Engineer: Our nanobody covers a mostly helical surface on a CarD-like protein from Erysipelotrichaceae.

The target is: MISLYKVKDIVVYRRDVCRITGKKRSDFTGEQCYILEPYFPTSGSVSIQVPVSNKAGHIRDLITKEEINQLIIDTPDLETLESKPANMKSQYASLLKGNDISELVRIIKTSYGRNQERLEQHKKLASIDDEYLQIAEKYLYEELSVVLDLSIEDTKEYFEKEVAKLSLE

The starting binder is: EVQLVESGGRLVRTGGSLRLSCAASGSTEAVDFDGWFRQAPGKEREVVALIFPDSGTDWHADFVKGRFTISRDNAKNTVYLQMNSLKPEDTAVYYCAAGKYFGKPSYWGQGTQVTVSS

This is the structural model for those sequences.
């Protein structure tokens, strides 16, 4: 069921945390739309208009604190991607297109594991792993930081510590 | 590929201090965190402190806060646990451990006994 959002609500649009700043009828389609602004804007950031119907399913609620706790519990056992040199970019991109936040953790685990394997083999690290690691960490910790009311840096430290604590029990 | 060897455990009196060392050898660049754990007789192993080499961030369990301090000397590949104001309930075998990012510890030392007398 699609829930009704109000102005000032915080939502997630295609993995980006956004704030609803208004509603307006589209000049193009005539349908009612939310006006979204990125919560963490960068240069070149623009407002986004998304139909209130949300038929494409691109808008969702923020993850809850209970869901964060479950993600932490699940993290040690989440599977990494297969290390296939010819298609790592395609595999990472496929996970990013999804809407499941655990897929971001899988990207992170995969990149760290591949970096460790290459260091053990005295090989240069792959730039594709660094690129997707940065993207996945950005999406993950931005959303978590809003829910936990912490800085990005403090959120990462919190997640790391909690995973380490719970995986040892 | 990584071997961990603890040292420094001994008998000390209540209120005393002790410093444990954990020397790592092998492919030490392959691990992302180090920690100290302990197991008292008849109890489950519990985490005492963690350190994350990249950020230098550390964490200590509530039952040791203000008394124990984890630290790392990267040049020597050695992790320390400084234990102050020791209590009889700190009596346990202390283990160091290391593991991969977001994983469970993969490498464990053999343990060093700490005994705190009344």
């Amino acid at each position: 069921m699609i829930s009704l959002y109000k102005v000032k609500d915080i939502v997630v649009y295609r993995r980006d945390v956004c704030r609803i700043t208004g509603k307006k009828r589209s000049d193009f389609t005539g349908e009612q739309c939310y006006i979204l602004e990125p919560y963490f804007p960068t240069s070149g950031s623009v407002s986004i208009q998304v139909p209130v119907s949300n038929k494409a399913g691109h808008i969702r609620d923020l993850i809850t604190k209970e869901e964060i706790n479950q993600l932490i519990i699940d993290t040690p056992d989440l599977e990494t991607l297969e290390s296939k040199p010819a298609n790592m970019k395609s595999q990472y991109a496929s996970l990013l297109k999804g809407n499941d936040i655990s897929e971001l953790v899988r990207i992170i685990k995969t990149s760290y594991g591949r970096n460790q394997e290459r260091l053990e083999q005295h090989k240069k690290l792959a730039s594709i792993d660094d690129e997707y690691l940065q993207i996945a960490e950005k999406y993950l910790y931005e959303e978590l930081s809003v829910v936990l009311d912490l800085s990005i840096e403090d959120t990462k430290e919190y997640f790391e510590k909690e995973v380490a604590k719970l995986s040892l029990e | 590929e990584v071997q961990l060897v603890e040292s420094g455990g001994r008998l000390v009196r209540t209120g005393g201090s002790l410093r444990l060392s954990c020397a790592a050898s092998g492919s030490t660049e392959a691990v992302d965190f180090d920690g100290w754990f302990r197991q008292a007789p008849g109890k489950e192993r519990e985490v005492v402190a963690l350190i994350f080499p990249d950020s230098g961030t550390d964490w200590h369990a509530d039952f040791v806060k203000g008394r124990f301090t984890i630290s790392r000397d990267n040049a020597k590949n050695t992790v320390y646990l400084q234990m102050n104001s020791l209590k009889p309930e700190d009596t346990a075998v202390y283990y160091c451990a290391a593991g991969k990012y977001f994983g469970k510890p993969s490498y464990w030392g053999q343990g060093t006994q700490v005994t705190v007398s009344s």

Analyst: Structures and binding effects here are predictions, so experiments could disagree. Numbering runs sequentially along each chain, without an antibody scheme.

Engineer: In CDR3, Gly99 has no steady contact and Lys104 touches target Pro76. Is G99A with K104R an upgrade?

Analyst: Yes, a large predicted upgrade, making this mutant the incumbent, the design we build on. Ala99 meets target Ser167 and Leu168. Arg104 keeps Pro76, forms a salt bridge with target Asp77 and hydrogen-bonds to the Leu166 backbone. Either edit could contribute.

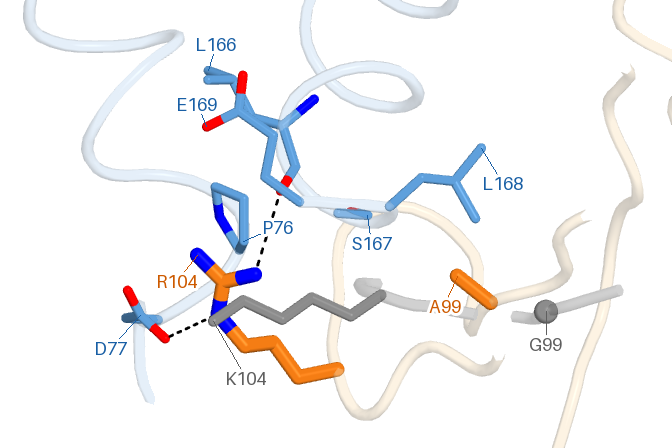
K104R and G99A near target Asp77 and Leu168, with old side chains gray, new ones orange and target residues blue. Each close-up shows one of several predicted models, with close polar atoms joined by dashes; a bond that most other predictions lack is treated as absent in the text.

Engineer: Binder Phe102 nestles among target Thr75, Ile108, Lys109, Phe159, Glu160 and Val163, while Gly103's backbone bonds to target Ser167. Does F102Y with G103F help or harm?

Analyst: It helps in the model and becomes the incumbent, in a shifted pose. Tyr102 hydrogen-bonds to target Tyr141 and Glu160, and Phe103 covers target Thr80, Lys109 and Gly113. Both the added hydroxyl and the extra ring may matter.

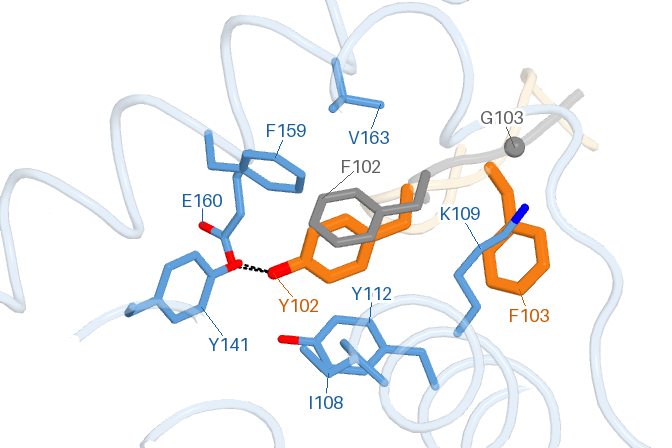
F102Y and G103F with target Lys109, Tyr141 and Glu160.

Engineer: Binder Phe33 touches target Ala164, Thr57 bonds to target Lys161, Asp58 lacks a steady partner, and Tyr101 meets target Tyr112 and Glu160. After F33V, T57F, D58A and Y101L, does binding go down?

Analyst: No, predicted binding rises, and all four carry forward. Phe57 reaches target Glu157, Leu101 adds target Ala164, Val33 only grazes the surface and Ala58 stays free. Better nonpolar fit is plausible, but no edit is isolated.

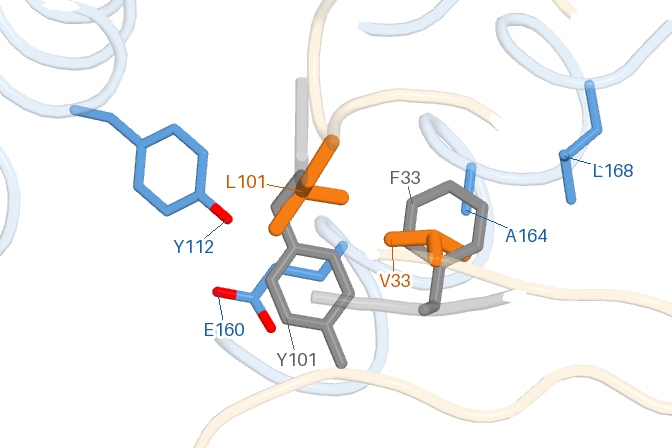
Y101L and F33V with target Tyr112, Glu160 and Ala164.

Engineer: Is E29H, W59Y, L101T and Y102E together an upgrade? Glu29 touches target Glu120, Trp59 lies against target Lys161 and Lys165, and Leu101 and Tyr102 both contact target Tyr112 and Glu160.

Analyst: No, a large predicted downgrade, with no reliable pose to inspect. A carboxylate near target Glu160 might be repelled, though four edits blur the cause.

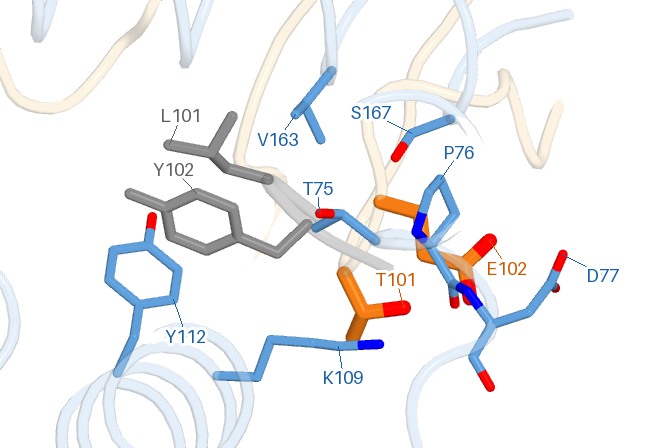
Y102E and L101T laid onto the incumbent's pose, near target Lys109 and Tyr112.

Engineer: Tyr102 also rests against target Ile108, and binder Ser106 bonds to the target's Leu168 backbone. Tell me plainly whether Y102H with S106T helps or harms.

Analyst: It harms predicted binding greatly. His102 touches target Thr75, Lys109 and Phe159 but loses Ile108, Tyr112 and Glu160, while Thr106 disengages. The smaller ring may underfill the pocket, or the lost backbone bond may matter.

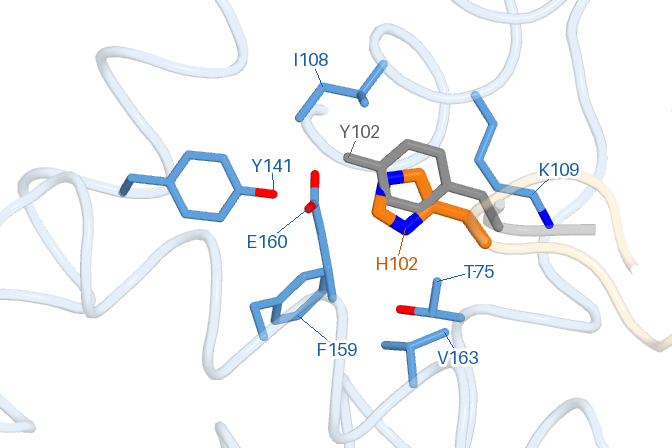
Y102H among target Thr75, Ile108, Lys109 and Phe159.

Engineer: Gly35 in CDR1 grazes target Leu168, and Leu101 sits against target Tyr112, Glu160 and Ala164. Does binding fall after G35A and L101E?

Analyst: Yes, steeply in the prediction. The binder docks differently, with Glu101 brushing target Val46 and Ser47, and Ala35 holding no contact. Repulsion from target Glu160 or crowding at binder position 35 could be responsible.

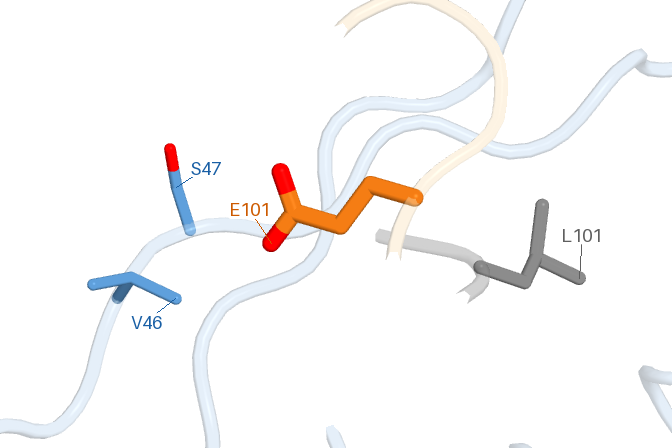
L101E near target Val46 and Ser47, with the old binder laid onto the new pose.

Engineer: Ala98 in CDR3 just brushes target Leu168. Is A98S an upgrade?

Analyst: No, more of a computed sidegrade, so Ala98 stays. Serine makes the same faint contact, and its hydroxyl apparently finds no target partner.

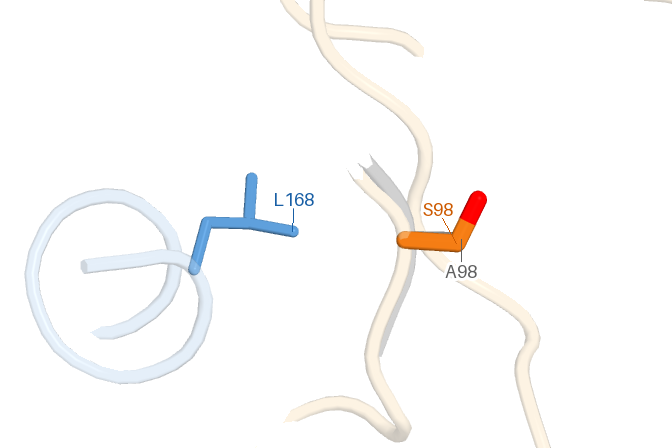
A98S beside target Leu168.

Engineer: Glu29 in CDR1 lies against target Glu120. Does E29N help or harm?

Analyst: Neither, really, in the model, and the incumbent stands. Asn29 keeps the contact, suggesting those neighbouring negative charges cost little.

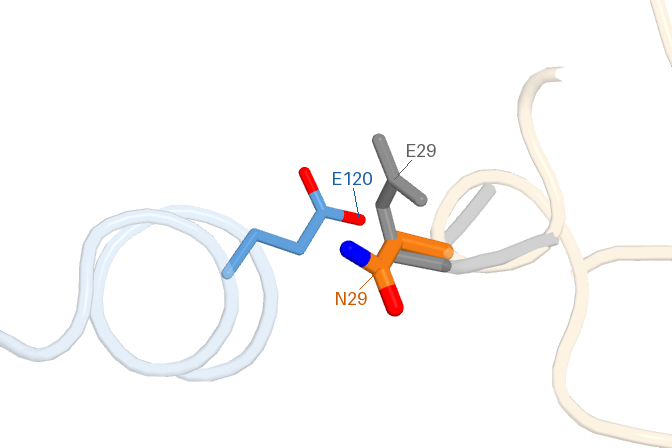
E29N beside target Glu120.

Engineer: Binder Lys100 and Arg104 form salt bridges with target Glu120 and Asp77, respectively. After K100V and R104M, does binding drop?

Analyst: Yes, predicted binding drops sharply, and no trustworthy pose emerges. Neutral side chains cannot make those bridges, a likely cause, though their separate worth is unknown.

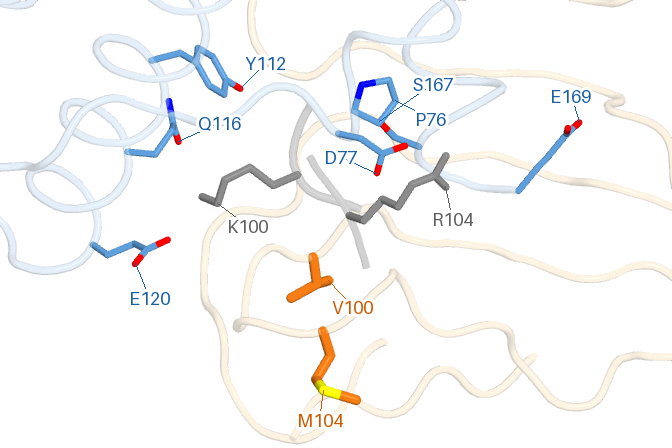
R104M and K100V laid onto the incumbent's pose, near target Asp77 and Glu120.

Engineer: In CDR1, Glu29 touches target Glu120 and Asp32 hydrogen-bonds to target Tyr112. Is E29T with D32S an upgrade?

Analyst: No, a predicted sidegrade, and neither is kept. Thr29 preserves the contact and Ser32 the hydrogen bond, so neither position seems to need charge.

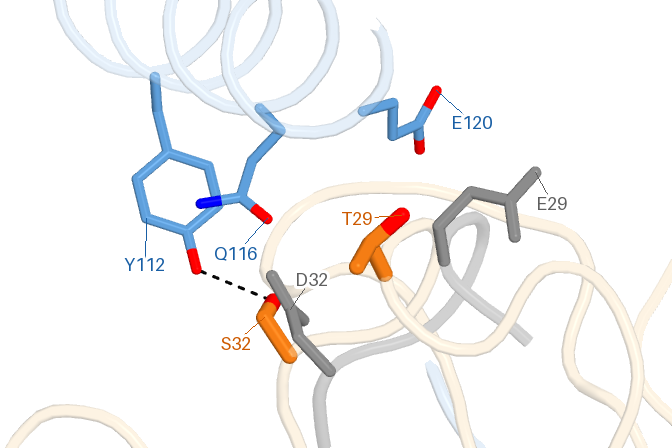
D32S and E29T with target Tyr112 and Glu120.

Engineer: Binder Gly35 scarcely reaches target Leu168. Tell me whether G35P helps or harms.

Analyst: It harms modelled binding. Pro35 meets Leu168 more fully, but binder Phe52 loses target Glu160 and Phe57 loses target Glu157. Proline's rigid ring may disturb how the binder sits.

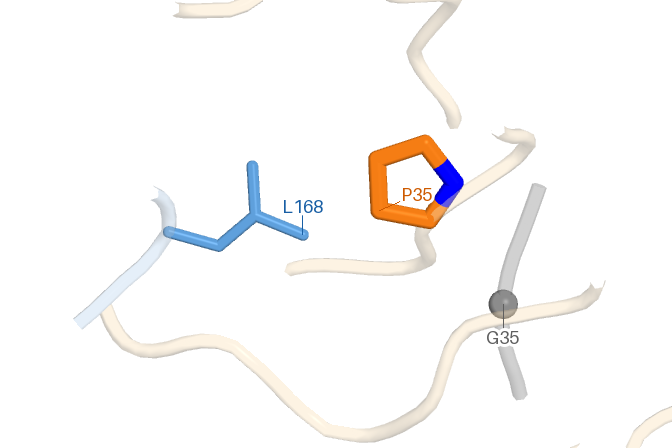
G35P beside target Leu168.

Engineer: Leu50 in CDR2 skims target Lys161, Ala164, Lys165 and Leu168, and Leu101 also touches target Ala164. Does binding decline with L50R and L101V?

Analyst: Yes, the expected decline is large. Arg50 hydrogen-bonds to target Ser167 and the Ala164 backbone, but Val101 loses Ala164 and framework Phe37 loses target Leu168. The new bonds apparently cannot repay the lost packing.

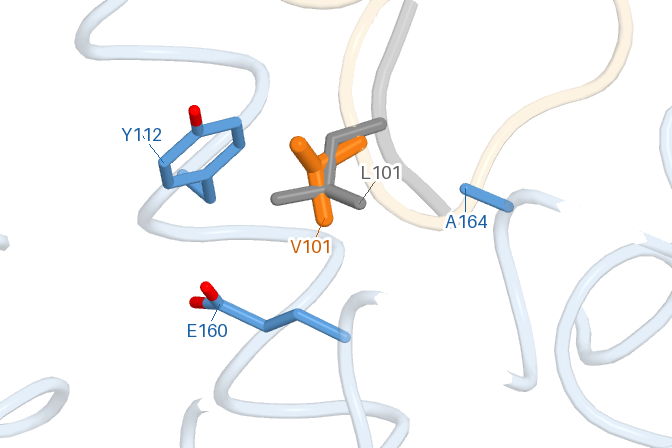
L101V with target Tyr112, Glu160 and Ala164.

Engineer: Ala97, at the base of CDR3, lightly touches target Leu168. Is A97I an upgrade?

Analyst: No, a large computed downgrade. Ile97 presses against Leu168, while binder Ala99 loses target Ser167 and Leu168. The added bulk probably displaces a neighbour that already fits.

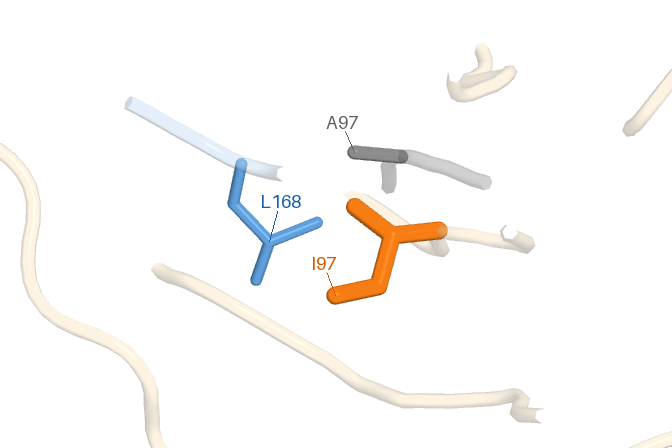
A97I beside target Leu168.

Engineer: Phe52 in CDR2 covers target Glu160, Lys161 and Ala164, and Tyr102 occupies the pocket by target Ile108. Does F52L with Y102V help or harm?

Analyst: It harms predicted binding severely, leaving no dependable pose. Losing both rings may remove too much contact surface, but the blame cannot be divided.

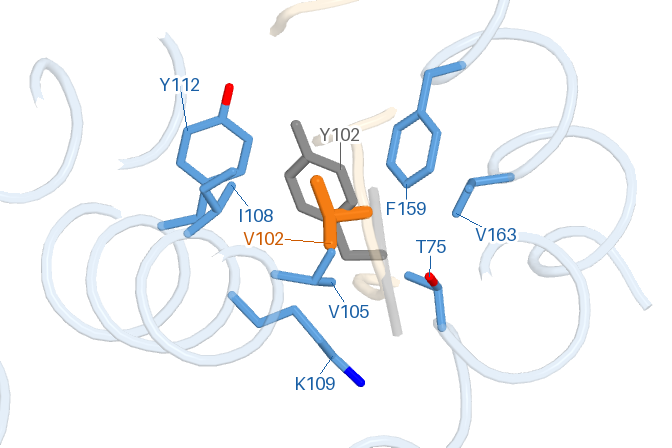
Y102V with target Thr75, Ile108, Lys109 and Tyr112.

Engineer: Trp59 in CDR2 rests on target Lys161 and Lys165. After W59D, does binding go down?

Analyst: No, predicted binding goes up, and this mutant becomes the incumbent. Asp59 forms a salt bridge with Lys161, while binder Leu50 settles against Lys165. Complementary charge seems to suit this lysine patch better than a large ring.

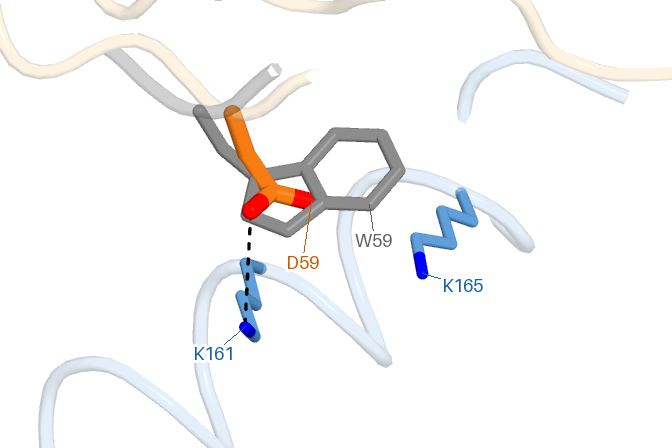
W59D with target Lys161 and Lys165.

Engineer: Which design is best overall?

Analyst: That one, predicted to bind far better than the start. It carries F33V, T57F, D58A, W59D, G99A, Y101L, F102Y, G103F and K104R.

Its sequence is: EVQLVESGGRLVRTGGSLRLSCAASGSTEAVDVDGWFRQAPGKEREVVALIFPDSGFADHADFVKGRFTISRDNAKNTVYLQMNSLKPEDTAVYYCAAAKLYFRPSYWGQGTQVTVSS

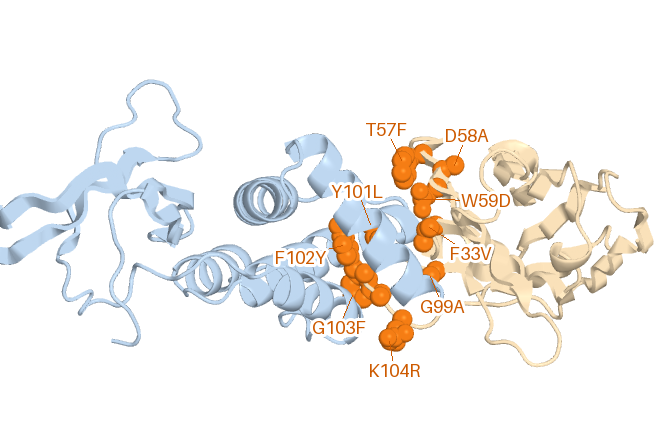
The final complex, target pale blue and binder pale orange, with side chains that differ from the start as orange spheres.

Engineer: What does this target want from a binder?

Analyst: The predictions favor a largely nonpolar CDR3 core: small Ala99 against target Leu168, Leu101 reaching target Ala164, and aromatics at 102 and 103 around target Lys109. CDR2's Phe52 and Phe57 extend that cover along the target helix bearing Lys161. Around it, they favor matched charges, with binder Lys100, Arg104 and Asp59 facing target Glu120, Asp77 and Lys161. Of these preferences, only Asp59 rests on an isolated edit.

Binder positions 29 and 32 tolerate neutral polar residues. The predictions disfavor proline at 35 and bulk at 97, despite closer contact with target Leu168. Combined edits also argue against small or acidic replacements at 101 and 102, and against removing both positive charges from CDR3.